A protein surface that mixes arginines and acidic side chains with tryptophans and prolines poses two chemical problems at once: a binder has to cover the greasy groups without stranding the charges away from water. The target here, a bacterial HTH hxlR-type domain-containing protein, offered such a surface to a nanobody.

Target sequence: MNKSPGRWRRQPTPAAFVVLSDLLGRRWALRVIWELRGGALTFRALQAACGRISPSVLQARIHELSRLGIIERIPRLGYRLSASGEQLFLNLESLCDWAAGPEVAPKLKW

Starting nanobody: EVQLLESGGGLVQPGGSLRLSCAASGFTISDEAMYWVRQAPGKGPEWVSTILSRSGKTYYADSVKGRFTISRDNSKNTLYLQMNSLRAEDTAVYYCAKLGFDEDGLLAYYRGQGTLVTVSS

Modelled complex:
């Protein structure tokens, strides 16, 4: 395909929306964030806390969250939420607060 | 492993009071939103009250507002429901619950076995 002089180039989809949509929609991603809320966990402790997650899936989620700066490795202690990850967790907690309140909680199948 | 054990139910006259307890183990109760849910005879489960994890903010179903109070004692890892001005309509099995993730990473509830509250003359 020949390119014409003076063409417009398409702008990429806003990265923040793509990243947020993909990350939060991946299985186990929210679970990993959740299990780190109380402090650092080793890989095996995090795997055990998450349940039946396979080692390869957990490694992928750790890689993805680390690349986004949401979790960080602490030598000998394992993984913890970064400062950015703590802020993300607080935002997710606010959404959970809404879901736990009178607008949503009565409608859940308890 | 997570466990929730409700206690404090019993027979009480209308207008009376009861305090329910939910002893939690396997997690720290202040780290999670906790719920009271009840199931009256022949009916489905009904949300009663929530206490939020960090803020401790509380919410109540309209049917119990002003009469019931949810609280927790973090040193005992225990959730409470103080029930005052009880009515016949409050007769139910009461469960404490938490929302979480199951072994397959899906959202799920954990409920205890429940404690029976009967409000009758």
């Amino acid at each position: 395909m020949n390119k014409s002089p003076g063409r417009w180039r398409r702008q990429p989809t806003p990265a923040a929306f793509v990243v947020l949509s993909d990350l939060l929609g991946r299985r186990w991603a929210l679970r990993v964030i959740w299990e780190l809320r109380g402090g650092a966990l080793t890989f095996r402790a995090l795997q055990a806390a998450c349940g039946r997650i396979s080692p390869s899936v957990l490694q992928a989620r750790i890689h993805e969250l680390s690349r986004l700066g949401i979790i960080e490795r602490i030598p000998r202690l394992g993984y913890r939420l970064s400062a950015s990850g703590e802020q993300l967790f607080l935002n997710l907690e606010s959404l959970c607060d809404w879901a736990a309140g009178p607008e949503v909680a009565p409608k859940l199948k308890w | 492993e997570v466990q929730l054990l409700e206690s404090g139910g019993g027979l009480v006259q209308p207008g009376g009071s009861l305090r329910l307890s939910c002893a939690a183990s396997g997690f720290t109760i202040s780290d999670e939103a906790m719920y009271w849910v009840r199931q009256a005879p022949g009916k489905g489960p009904e949300w009663v009250s929530t206490i939020l994890s960090r803020s401790g903010k509380t919410y109540y179903a309209d049917s119990v507002k002003g009469r019931f109070t949810i609280s927790r004692d973090n040193s005992k890892n225990t959730l409470y429901l103080q029930m005052n001005s009880l009515r016949a309509e409050d007769t139910a099995v009461y469960y404490c619950a938490k929302l979480g993730f199951d072994e397959d990473g899906l959202l799920a509830y954990y409920r205890g076995q429940g404690t029976l509250v009967t409000v009758s003359s």

All structures and outcomes came from computation, and none was checked by experiment. Residues were numbered sequentially along each chain, not by an antibody scheme. Each mutant of the binder was compared with the working design, the best one up to that point.

## Mutant 1: position 101

The first mutation put tryptophan in place of Phe101, a CDR3 residue that lay against the target's Arg31 and Trp34. The mutant was predicted to be the superior binder and became the working design. Tryptophan kept both partners, although binder Glu32 lost its salt bridge to target Arg37. The larger ring probably offered more surface to the arginine and its aromatic neighbour.

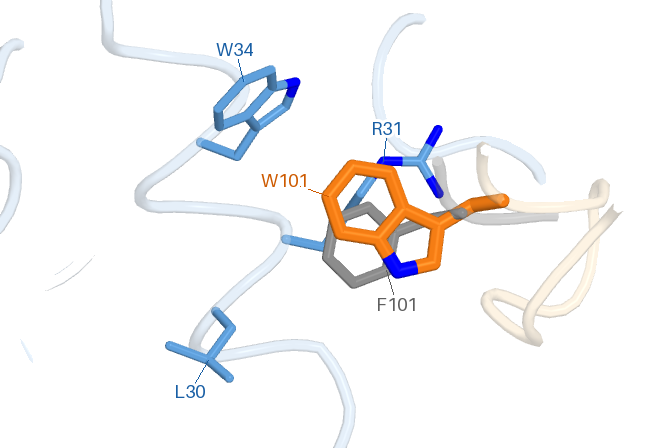
Tryptophan (orange) in place of Phe101 (gray), with target Leu30, Arg31 and Trp34 in blue. Throughout, dashed lines are the polar contacts of just the one model drawn; a bond that most other predictions lack is treated as absent in the text.

## Mutant 2: positions 52 and 109

Proline in place of Leu52 came with threonine in place of Tyr109. In CDR2, the leucine had touched target Asp97; in CDR3, the tyrosine had covered target Leu108, Lys109 and Trp110 and hydrogen-bonded to the lysine's backbone. The modelled interface was worse than the working design's. Proline still met Asp97, and threonine kept the hydrogen bond but packed only against Trp110. Either reduced coverage or proline's rigidity could have been responsible.

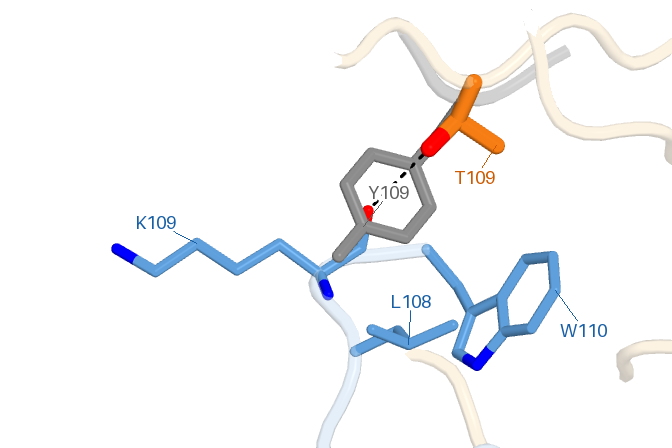
Threonine in place of Tyr109, beside target Leu108, Lys109 and Trp110.

## Mutant 3: positions 52 and 104

This mutant carried histidine in place of Leu52, next to target Asp97, and tryptophan in place of Asp104, whose CDR3 backbone had bonded to target Arg27 while its carboxylate paired with target Arg52. Together they made predicted binding weaker. Histidine retained its contact, and tryptophan lay against Arg27 with backbone hydrogen bonds to target Trp28. However, the salt bridge vanished, as did binder Glu103's backbone bond to Arg52 and some packing around target Trp110, losses that probably outweighed the gains.

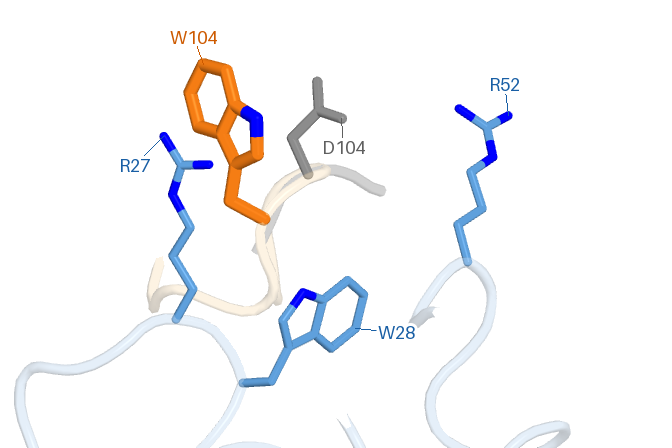
Tryptophan in place of Asp104, with target Arg27, Trp28 and Arg52.

## Mutant 4: position 101

Aspartate went in place of Trp101, the ring resting on target Arg31 and Trp34. As far as computed binding went, the mutation was detrimental. Aspartate found no lasting partner, suggesting that an opposite charge near an arginine could not replace a broad packing surface.

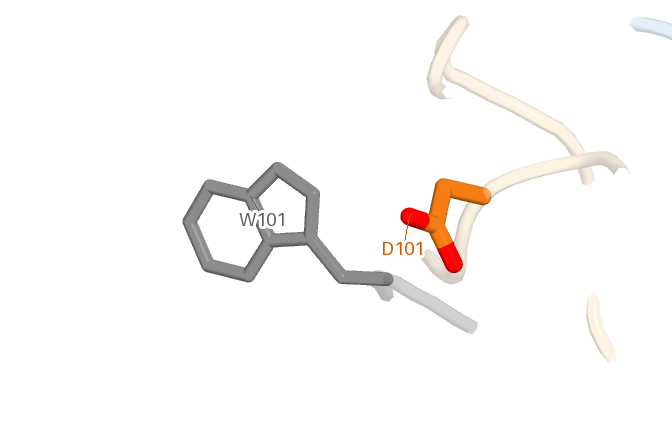
Aspartate in place of Trp101, with the old binder overlaid on the new pose and no target residue near enough to draw.

## Mutant 5: positions 97 and 109

Two CDR3 mutations put tryptophan in place of Ala97, which had touched target Trp110, and valine in place of Tyr109, which had spanned target Leu108 to Trp110. In silico, affinity declined relative to the working design. The new tryptophan reached Trp110, but valine had no persistent contact, and binder Leu99 lost Trp110. Removing the tyrosine was a plausible cause, though neither mutation was tested alone.

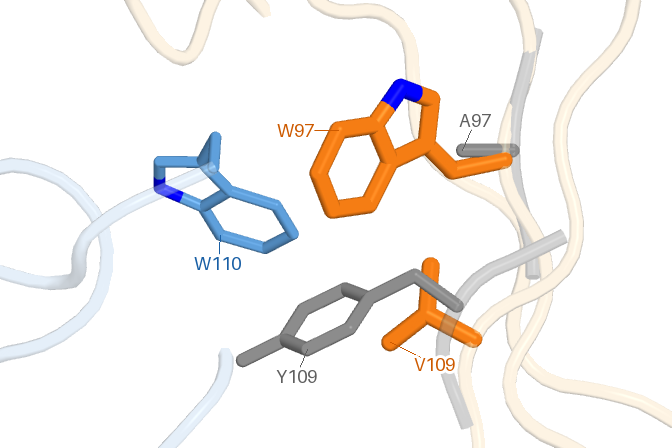
Valine in place of Tyr109 and tryptophan in place of Ala97 near target Trp110, with the old binder overlaid on the new pose.

## Mutant 6: positions 59 and 101

Asparagine in place of Tyr59 accompanied tyrosine in place of Trp101. The old CDR2 tyrosine had rested on target Gly101 and Pro102, and the tryptophan on target Arg31 and Trp34. The pair was expected to make the binder far inferior. The complex could not be modelled reliably, so contacts could not explain the loss or divide the blame.

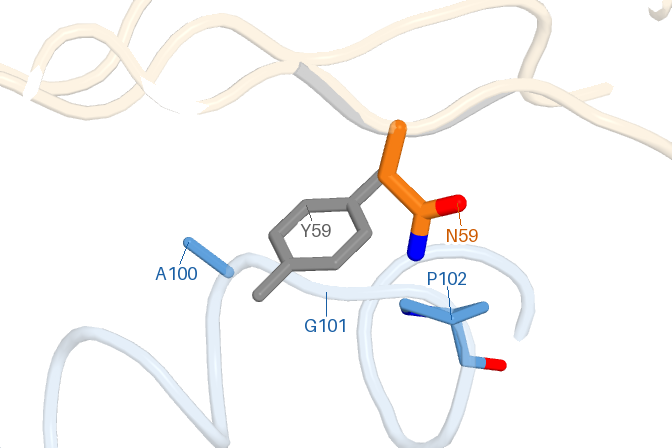
Asparagine in place of Tyr59, overlaid on the earlier pose beside target Ala100, Gly101 and Pro102.

## Mutant 7: position 59

Threonine in place of Tyr59 changed only the residue over target Gly101 and Pro102. The predicted interface was far worse than the working design's. Threonine reached just the proline, and binder Tyr109 lost both its packing and its hydrogen bond with target Lys109. A flat ring apparently suited this glycine-proline loop much better than a short, branched side chain did.

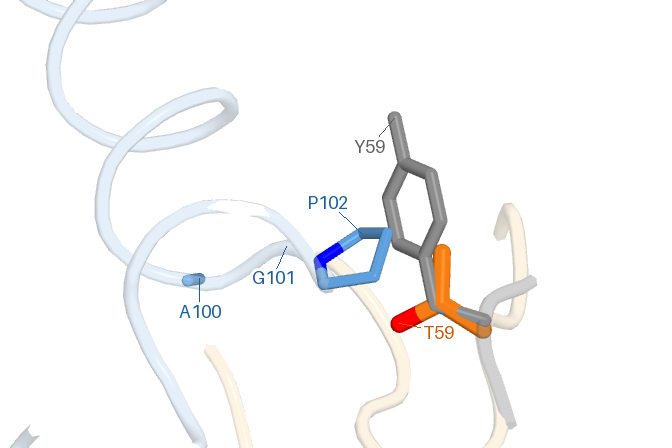
Threonine in place of Tyr59, with target Ala100, Gly101 and Pro102.

## Mutant 8: positions 35 and 109

Serine went in place of Tyr35, a CDR1 neighbour of target Ala100 and Trp110, and glycine in place of Tyr109, which had lain along target Leu108 to Trp110. These mutations made computed binding much weaker, and no trustworthy arrangement of the two proteins emerged. Stripping two rings from around Trp110 may have dismantled its pocket.

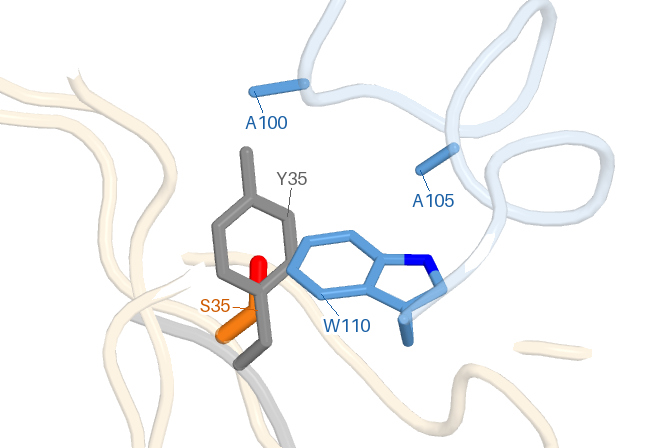
Serine in place of Tyr35, with target Ala100, Ala105 and Trp110.

## Mutant 9: positions 54 and 101

Glycine in place of Arg54 was paired with glutamine in place of Trp101. The CDR2 arginine had formed a salt bridge with target Glu93, while the tryptophan had covered target Arg31 and Trp34. For predicted binding, the combination was detrimental. Glycine held no contact, and glutamine hydrogen-bonded to Arg31 without packing against Trp34. The missing charge pair, the missing ring or both may have mattered.

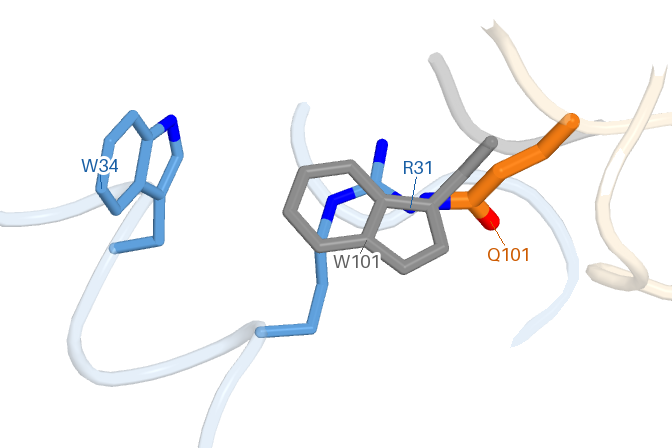
Glutamine in place of Trp101, beside target Arg31 and Trp34.

## Mutant 10: position 50

Tyrosine went in place of Thr50, a CDR2 residue that had touched target Ala100 and hydrogen-bonded to its backbone. Modelled affinity declined sharply. Tyrosine instead met target Gly101, Pro102 and Pro106, while target Trp110 exchanged binder Tyr35 and Leu99 for Tyr95 and Arg111. The ring was probably too bulky, shifting the interface as well as sacrificing the hydrogen bond.

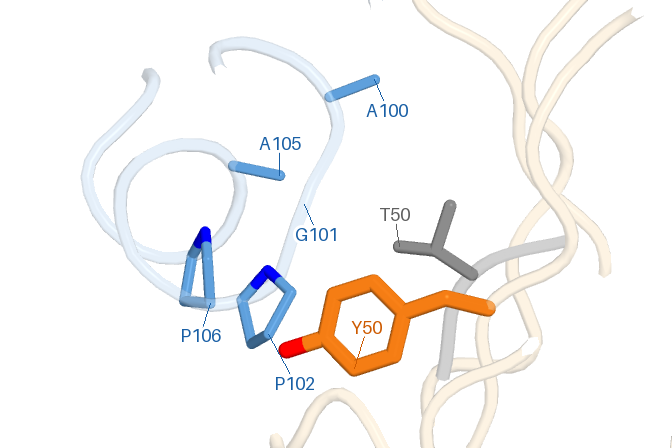
Tyrosine in place of Thr50, with target Ala100, Gly101, Pro102, Ala105 and Pro106.

## Mutant 11: positions 52 and 105

Valine in place of Leu52, beside target Asp97, came with asparagine in place of Gly105, a CDR3 residue that had only grazed target Arg27, Trp28 and Arg31. This binder was predicted to be superior, and both mutations entered the working design. Valine kept Asp97, and asparagine settled against Trp28. Binder Glu32 also reached target Trp34, and the backbone of binder Asp102 bonded to Arg31. Filling the space beside Trp28 may have helped, although valine's share could not be separated.

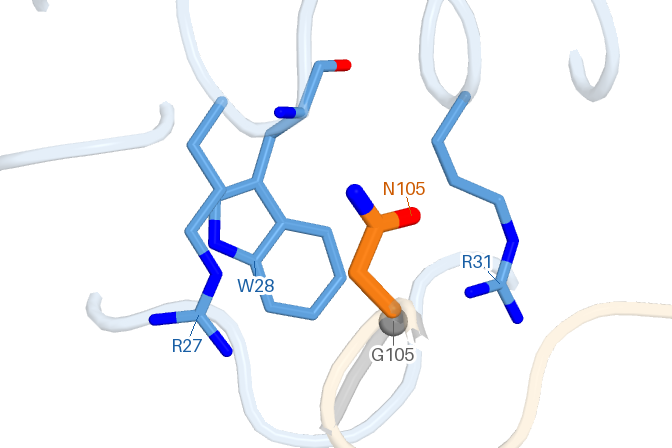
Asparagine in place of Gly105, with target Arg27, Trp28 and Arg31.

## Mutant 12: positions 105 and 109

Aspartate went in place of Asn105, against target Trp28, and isoleucine in place of Tyr109, along target Leu108 to Trp110. The computed interface was worse than the working design's. Aspartate kept Trp28, bonded to its backbone and also touched target Arg27. Isoleucine retained only Trp110, though binder Leu99 picked up Leu108. Losing tyrosine's reach and hydrogen bond plausibly cost more than the new contacts repaid.

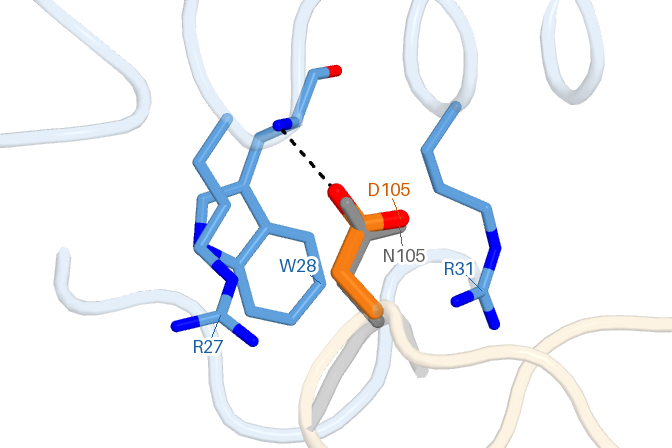
Aspartate in place of Asn105, with target Arg27, Trp28 and Arg31.

## Mutant 13: positions 29 and 103

Phenylalanine in place of Ile29 accompanied aspartate in place of Glu103. The CDR1 isoleucine had no regular target partner, whereas the CDR3 glutamate had leaned on target Arg52, their backbones hydrogen-bonded. The pair made predicted binding stronger and was carried forward. Phenylalanine likewise found no partner, and aspartate preserved both interactions. Elsewhere, binder Tyr59 gained target Ala100 and binder Glu32 lost target Trp34. These small shifts did not clearly explain the improvement.

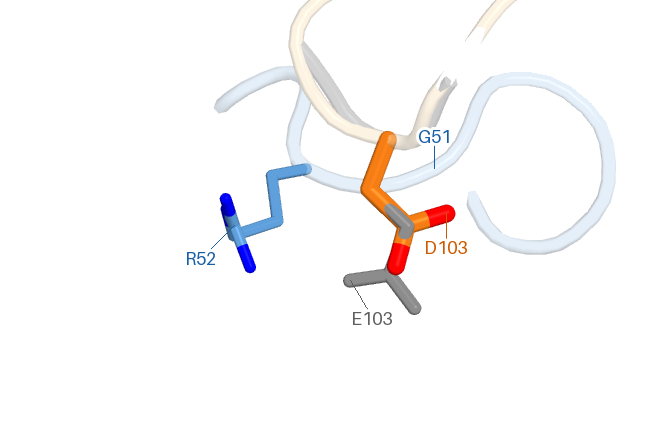
Aspartate in place of Glu103, beside target Gly51 and Arg52.

## Mutant 14: positions 59 and 109

Lysine went in place of Tyr59, which had covered target Ala100 to Pro102, and phenylalanine in place of Tyr109, which had covered target Leu108 to Trp110 and bonded to the backbone there. For modelled binding, this was highly detrimental. No dependable pose was found. Since threonine alone at position 59 had been very costly, losing that ring was a reasonable suspect, but the missing hydroxyl at 109 could also have contributed.

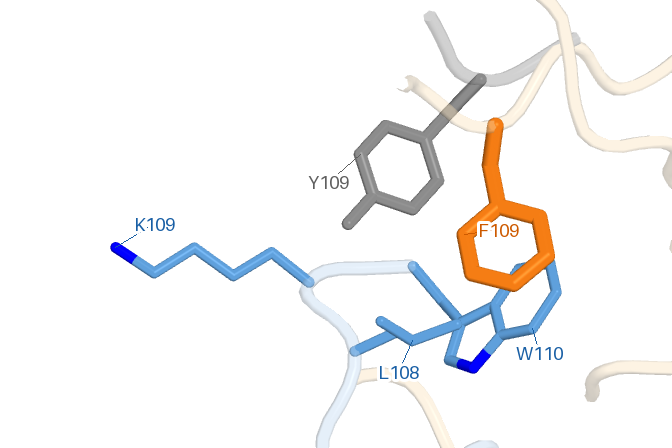
Phenylalanine in place of Tyr109, overlaid on the earlier pose beside target Leu108, Lys109 and Trp110.

## Mutant 15: position 97

Phenylalanine in place of Ala97 enlarged a side chain touching target Trp110. In silico, affinity was on par with the working design, which kept its alanine. The ring met the same tryptophan and nothing new, suggesting that extra bulk was tolerated here without being useful.

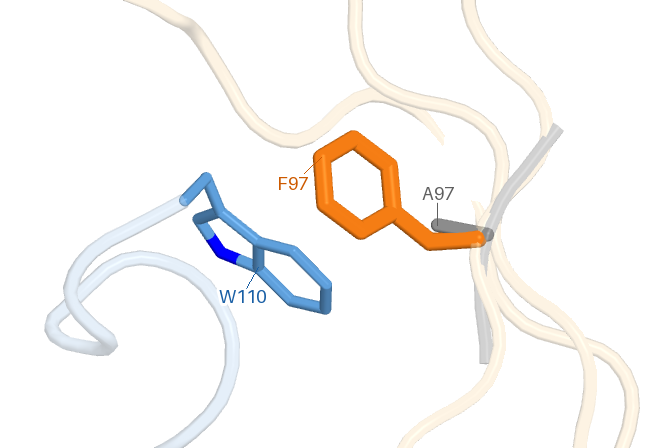
Phenylalanine in place of Ala97, next to target Trp110.

## Mutant 16: position 101

Isoleucine went in place of Trp101, the partner of target Arg31 and Trp34. The binder was predicted to be far inferior to the working design. Isoleucine touched only Arg31, so hydrophobicity without a broad ring seemed insufficient. The contacts did not explain why it fared even worse than aspartate had.

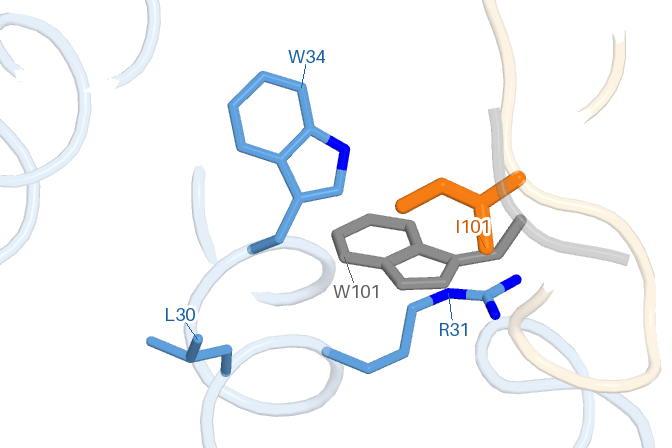
Isoleucine in place of Trp101, with target Leu30, Arg31 and Trp34.

## What the predictions favored

The best design came from mutant 13 and differed from the start by Phe29, Val52, Trp101, Asp103 and Asn105. Its complex was modelled with confidence, and its predicted binding was far better than the starting nanobody's.

Final sequence: EVQLLESGGGLVQPGGSLRLSCAASGFTFSDEAMYWVRQAPGKGPEWVSTIVSRSGKTYYADSVKGRFTISRDNSKNTLYLQMNSLRAEDTAVYYCAKLGWDDDNLLAYYRGQGTLVTVSS

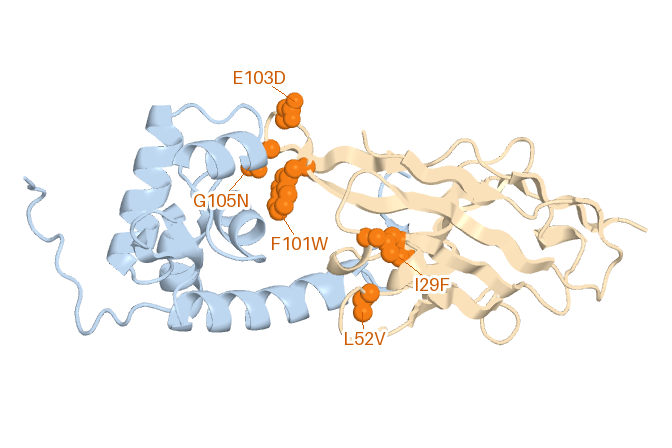
The final complex, with the target pale blue, the binder pale orange and the side chains that differ from the start as orange spheres.

The predictions favored aromatic rings at three patches: binder Trp101 against target Arg31 and Trp34, binder Tyr59 over target Ala100 to Pro102, and binder Tyr35 and Tyr109 around target Trp110, alongside framework Val37, Pro45 and Trp47. Single mutations supported the first two, while the third rested on double mutants.

Among polar contacts, they favored a small hydrogen-bonding threonine at binder position 50, facing target Ala100. Less certainly, they favored keeping the salt bridges from binder Arg54 to target Glu93 and from binder Asp104 to target Arg52, and placing binder Asn105 against target Trp28. The changes to avoid were a bulky ring at binder position 50 and nonaromatic replacements at 59, 101 and probably 109, even where the newcomer offered a hydrogen bond or a complementary charge.